Scientist: The target is TsaE, a tRNA threonylcarbamoyladenosine biosynthesis protein from Caulobacterales: MRPPVSNPERPFRTLNSAEAMAALGASIAQGLRRGEAVCLWGPLGAGKSTLARGLVRALTTQGEEVPSTTFTLVQHYEGRIAVAHFDLYRLKRPEEAYELGLDEALDAGAAVIEWPERLEGALPADRLDVEIAIPDDGEGRLVRLTGHGGWVGRGL

The starting design is a 67-residue minibinder: MLSYIERARALRSAFKRGALSPEEYAALIDELSRQADAEFMAADDPEMERLVDEMYEEAERLYRARQ

The two are predicted to dock like this:
Amino acid sequence: MRPPVSNPERPFRTLNSAEAMAALGASIAQGLRRGEAVCLWGPLGAGKSTLARGLVRALTTQGEEVPSTTFTLVQHYEGRIAVAHFDLYRLKRPEEAYELGLDEALDAGAAVIEWPERLEGALPADRLDVEIAIPDDGEGRLVRLTGHGGWVGRGL
Amino acid sequence: MLSYIERARALRSAFKRGALSPEEYAALIDELSRQADAEFMAADDPEMERLVDEMYEEAERLYRARQ
């Protein structure tokens, strides 16, 4: 599922590599503030996790290994601001996001959220939507950023 | 070079042969997703999404059965 309504006046950018995707994540991290979410939309293999890792690495000052996922859906990192990385692919009900501590994460810092469509009506109002599409020829990725709440007007 | 779906099928086969714990299986499914992201492998395919869903359900079921 894709985020609600894209404005035809907001063009997609083309990113041609995983390194460019990670760099976009790092760029987003520079403006990230406490209470804000970054929601990553797109199919399997689109580059969402690569972007999320770039974002997290840009916020942390330690080279800590990201642990392998098990049956948990959230990982927490310390840095310039606290950031929680949610991968909601396996979320069963939207209310489970609150059981995972989404509200607490946004009170304490920021969140990067993969598969935000699993939240349904629980999407954070103060969020940046990053829509990643695979072009018809499969070459590179098309990315569009849409800000909501405090993200509006930030020039990303 | 194997595609994302071919790698997923190979991983599932190893799990069904009993070569992997449910924790190992889930971790390798996650790692495969990261590899697909890093290699820009296309996965906009309902068959791939269904396969990955089934694999996670298999891991979760066995994990819960051992608790």

Where does it sit?

Colleague: Its second and third helices and their connecting loop lie around the target's glycine-rich loop, P43 to G47, and the helix beginning at K48. The site extends to the target's A18 and R141 in one direction and F71 and Y89 in another. All structures and binding effects here are computed, not observed. Each trial mutates the parent sequence, the best design so far, which is replaced only when beaten.

Scientist: Do A to K at position 26, R to T at 34 and A to Q at 36 improve predicted binding?

Colleague: No, they make it worse, leaving no reliable pose. In the second helix, A26 rests against target F71, R34 sits near the like-charged target R53, and A36 grazes target G45. Larger residues at 26 or 36 might crowd the interface, but the effects can't be separated.

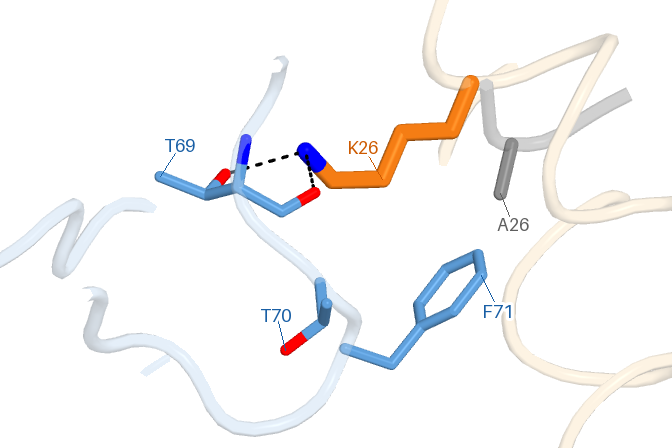
A to K at position 26 near target T69, T70 and F71, with the old side chain gray, the new one orange and the target blue. These views use one predicted model apiece and draw its polar contacts as dashes; the text follows the consensus of the predictions, so the two can differ.

Scientist: Suppose we swap A to G at position 36, D to S at 53 and E to Q at 60. A predicted upgrade?

Colleague: No, a downgrade, with uncertain placement. In the third helix, D53 hydrogen-bonds to target Y89, and E60 forms a salt bridge with target K92. Both lose their charge, while glycine may loosen the second helix.

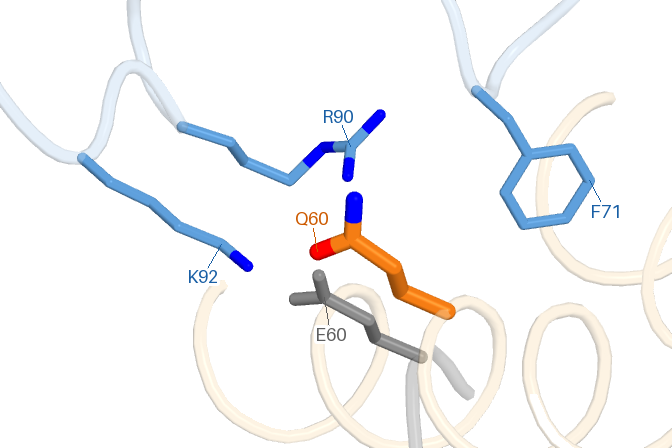
E to Q at position 60, with target F71, R90 and K92.

Scientist: Weaker or stronger in prediction: F to Q at position 40, V to I at 52 and E to I at 60?

Colleague: Weaker, and no convincing complex emerges. The loop's F40 nestles among target S17, A18, M21, G140 and R141, where polar glutamine may substitute poorly. But E60's salt bridge also goes, and V52 grows beside target L44 and Y89, so blame is unclear.

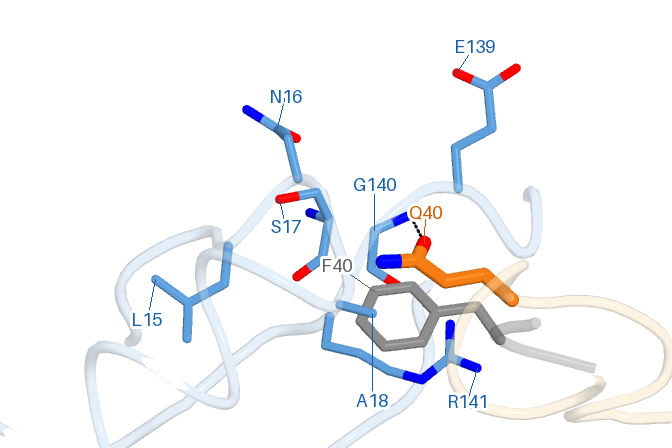
F to Q at position 40, with target S17, A18, G140 and R141.

Scientist: Is the binder expected to bind better or worse after A to F at position 43?

Colleague: Worse, apparently. This loop alanine lies against target L44. A ring could suit leucine chemically, but the pose becomes unreliable, suggesting the loop doesn't accommodate its bulk.

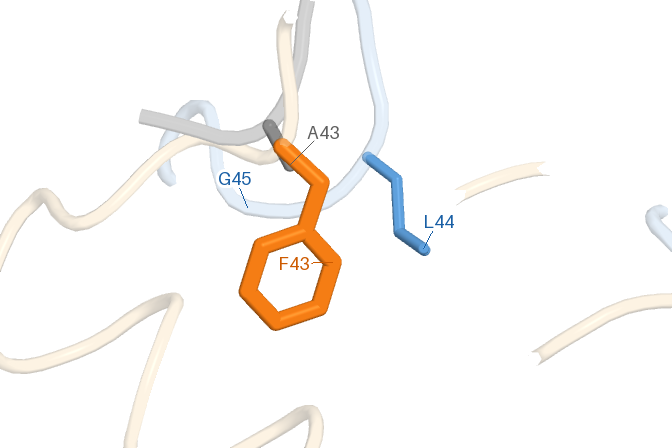
A to F at position 43, with target L44 and G45.

Scientist: Characterise the predicted outcome of S to K at position 33, A to P at 42 and E to R at 49.

Colleague: Greatly improved binding, making this the parent sequence. S33 had no stable contact, whereas K33 reaches from the second helix to lie along target L44 and form a salt bridge with target D87. R49, in the third helix, trades glutamate's contact with target L44 for packing against Y89 and W115, despite the nearby positive R118. P42 gives up faint contacts but may stiffen the loop. Binder D37 also settles against target S49. No single mutation can claim the gain.

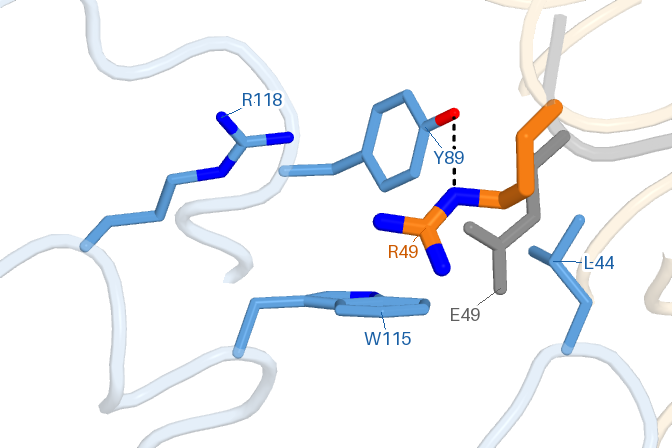
E to R at position 49, with target L44, Y89, W115 and R118.

Scientist: Do R to L at position 12 and D to P at 37 improve predicted binding?

Colleague: No, they make it far worse, with no trustworthy pose. R12, in the first helix, has no lasting target contact. D37, in the second, hydrogen-bonds to the target backbone from G45 to S49. Proline can't replace those bonds and strains helices, making it the likelier cause.

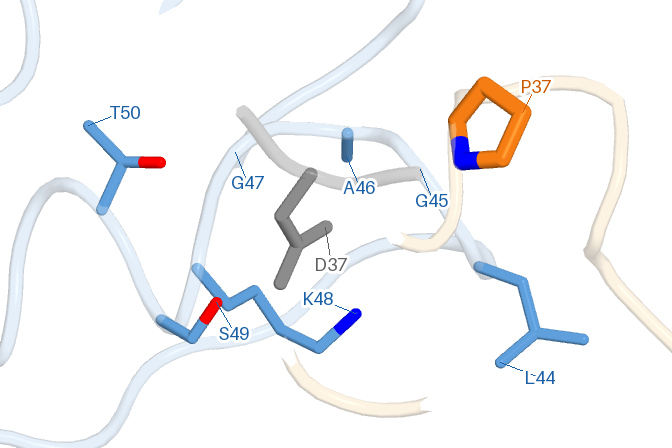
D to P at position 37, overlaid on the parent's pose, with target L44 through T50.

Scientist: Suppose we swap only D to M at position 37. Would that be a predicted upgrade?

Colleague: No, a large downgrade, and the placement is doubtful. Methionine suits helices, so the missing carboxylate is probably what matters. Glycine-rich loops like this one often cradle a negative group with their backbone NH groups, a role neither methionine nor proline can fill.

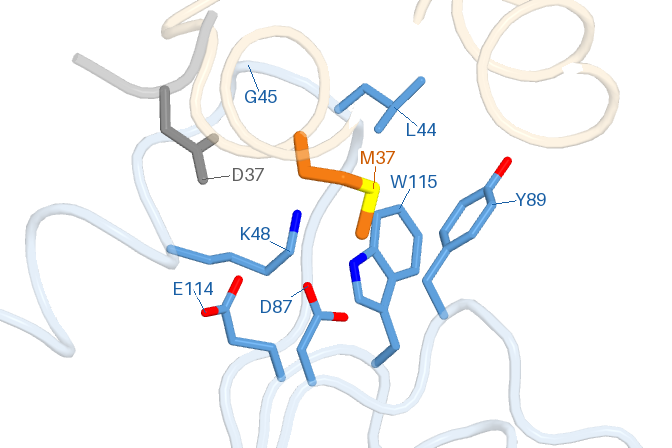
D to M at position 37, overlaid on the parent's pose, with target G45, K48, D87 and E114.

Scientist: Weaker or stronger in prediction: R to M at position 34, F to H at 40 and E to D at 60?

Colleague: Much weaker, without a dependable pose. Methionine removes a possible repulsion with target R53. However, histidine is smaller and more polar than F40, and aspartate shortens the reach of E60, now paired with target R90. Either could contribute.

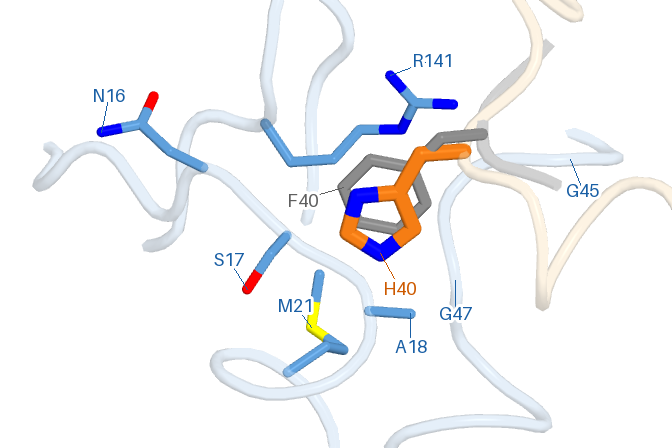
F to H at position 40, with target S17, A18, M21 and R141.

Scientist: Should it bind better or worse after A to F at position 43 and R to L at 49?

Colleague: Far worse, apparently, with the pose unresolved. Leucine might miss R49's packing against target Y89 and W115, but F43 already hurt the starting design on its own, so position 49 remains an open question.

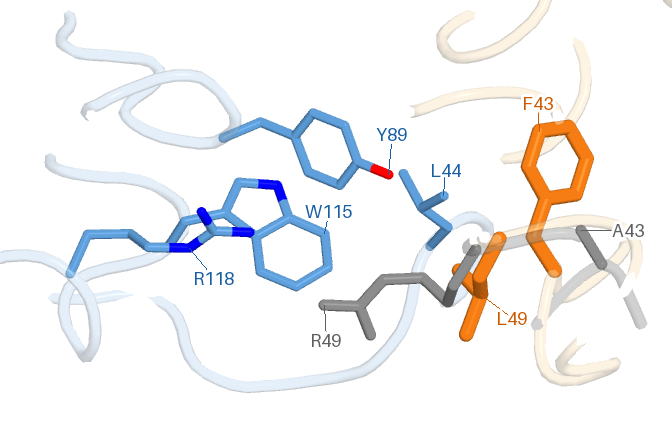
R to L at position 49 and A to F at 43, with target L44, Y89, W115 and R118.

Scientist: Characterise the computed outcome of L to R at position 62.

Colleague: Impaired binding. Neither residue at this third-helix position holds a target contact. The binder's loop does shift: D44 loses its hold on target L44, F40 loses its backbone hydrogen bond to target R141, and M41 engages target G45 and R141. Why is unclear.

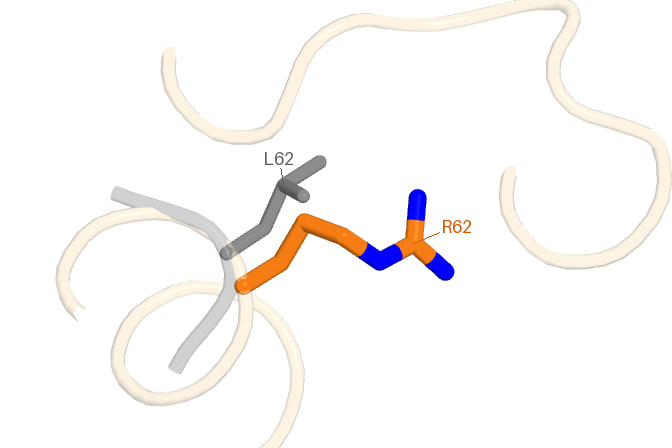
L to R at position 62, with no target residue close enough to draw.

Scientist: Do A to S at position 26, F to A at 40 and R to E at 49 improve predicted binding?

Colleague: No, it becomes far worse, and no pose is credible. Serine adds polarity beside target F71, alanine strips away F40's ring, and glutamate replaces the arginine lying against target Y89 and W115. Separate patches change at once, so I can't single one out.

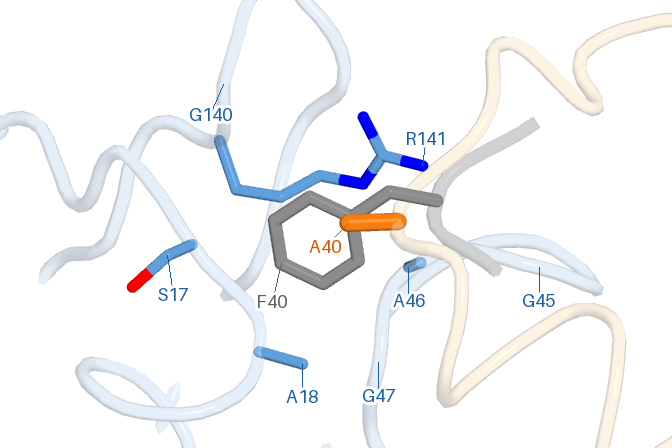
F to A at position 40, with target S17, A18, G140 and R141.

Scientist: Suppose we swap F to Y at position 40 and A to M at 43. An upgrade in prediction?

Colleague: No, a large downgrade, with uncertain docking. Tyrosine keeps the ring, but its hydroxyl may fit poorly near target A18 and M21. Alternatively, methionine may be too bulky where A43 only brushes target L44.

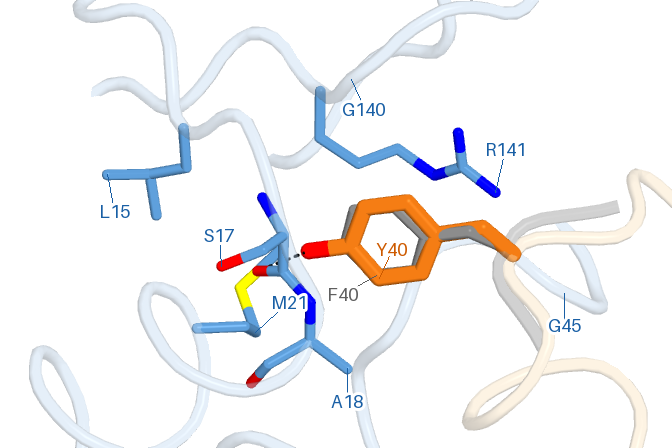
F to Y at position 40, with target A18, M21, G140 and R141.

Scientist: Is the binder predicted to be weaker or stronger with just F to V at position 40?

Colleague: Much weaker, with no reliable placement. Valine is hydrophobic too, but short and branched, and probably can't span from target A18 and M21 to R141 as the ring does. Size and shape seem to matter here.

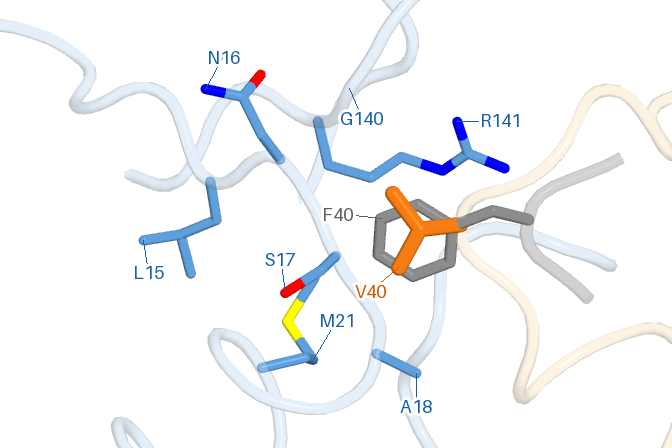
F to V at position 40, with target A18, M21, G140 and R141.

Scientist: Would you expect better or worse binding after D to N at position 44?

Colleague: Worse, apparently. The binder's loop residue D44 touches target P43 and L44 and hydrogen-bonds to the latter's backbone. Asparagine keeps none of this, although binder M41 gains a backbone hydrogen bond to target R141. The shapes are similar, so charge may help position the loop.

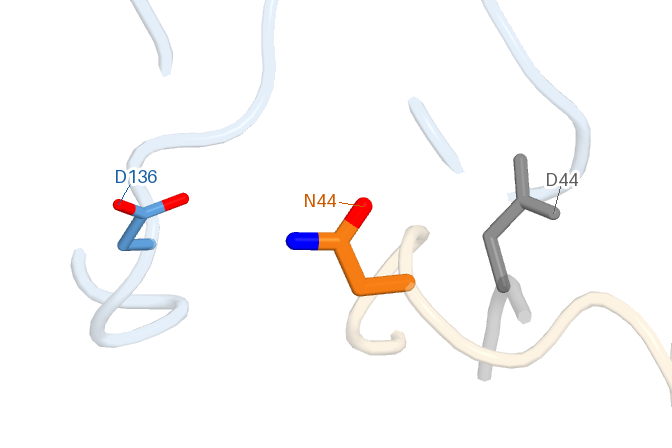
D to N at position 44, with the old binder overlaid on the new pose, near target D136.

Scientist: Characterise the predicted outcome of K to Y at position 33 and A to F at 43.

Colleague: Severely impaired binding, with a doubtful pose. Tyrosine can't reproduce K33's salt bridge with target D87, but F43 is present again, so the bridge's own worth is unknown.

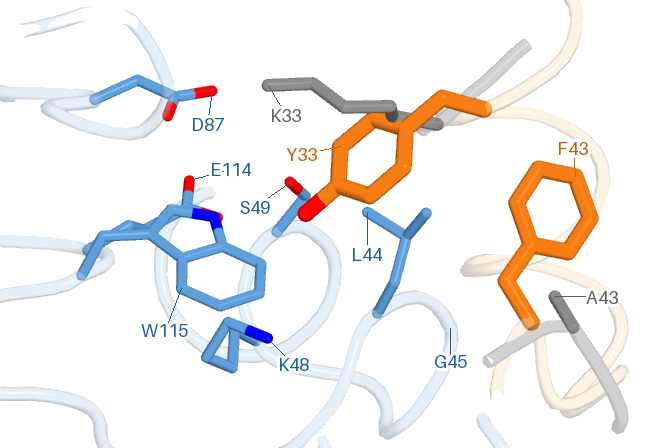
K to Y at position 33 and A to F at 43, with target L44, K48, D87 and E114.

Scientist: Do M to S at position 1 and A to D at 38 improve predicted binding?

Colleague: Yes, and this becomes the parent sequence. A38, in the second helix, only skims target A18, T50 and R53. Aspartate hydrogen-bonds to T50 and forms a salt bridge with R53, though binder D37 and D44 lose some contact. Position 1 stays clear of the target, so D38 is the likelier contributor, although it isn't tested alone.

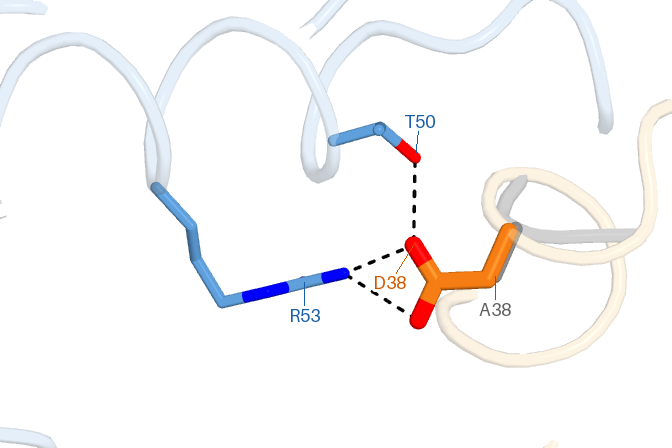
A to D at position 38, with target T50 and R53.

Scientist: Suppose we swap L to F at position 32. Would that be a predicted upgrade?

Colleague: Yes, a large upgrade, and it is kept. Neither side chain at this second-helix position makes a stable target contact, so the interface doesn't explain it. Phenylalanine might pack better within the binder, steadying the helix that carries K33, D37 and D38.

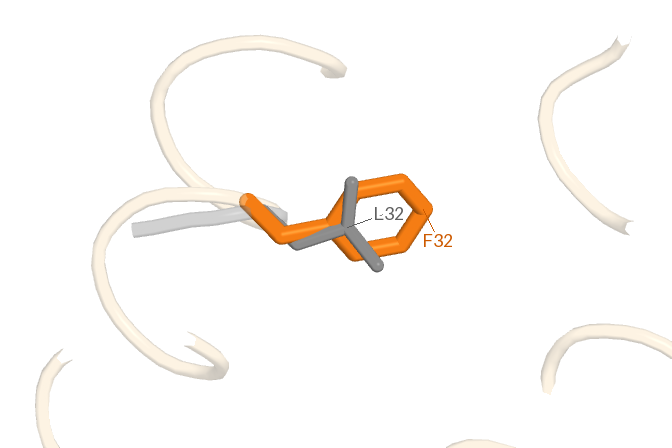
L to F at position 32, with no target residue close enough to draw.

Scientist: Which design comes out best overall?

Colleague: That last one, with a confidently modelled interface and far better predicted binding than the start. It carries S1, F32, K33, D38, P42 and R49: SLSYIERARALRSAFKRGALSPEEYAALIDEFKRQADDEFMPADDPEMRRLVDEMYEEAERLYRARQ

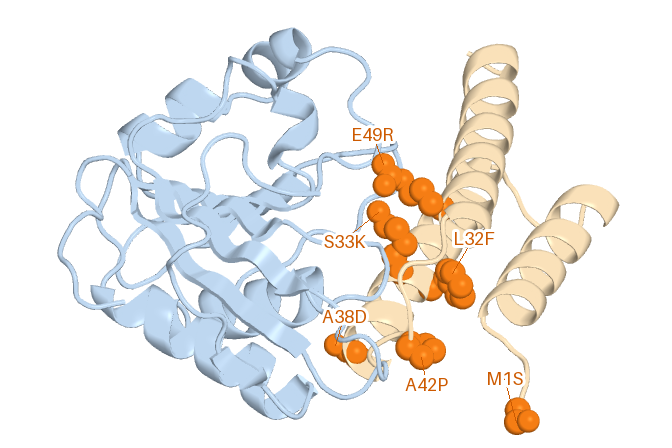
The final complex, with the target pale blue, the binder pale orange and side chains that differ from the start as orange spheres.

Scientist: So what does this target want from a binder?

Colleague: The predictions most clearly favor aspartate at 37 for the target's glycine-rich loop and phenylalanine at 40 for the patch around A18, M21 and R141. They also prefer aspartate at 44, a small residue at 43 and phenylalanine at 32, the last apparently acting indirectly.

With support only from combined mutations, they favor lysine at 33 for target D87, aspartate at 38 for target T50 and R53, and arginine at 49 against target Y89 and W115. The modelled interface also uses binder V52, D53 and Y56 around target Y89, E57 and E60 to pair with target K92, and A26 and Y63 against target F71.

They argue against losing the carboxylate at 37 or 44, shrinking 40, adding bulk at 43 or placing arginine at 62.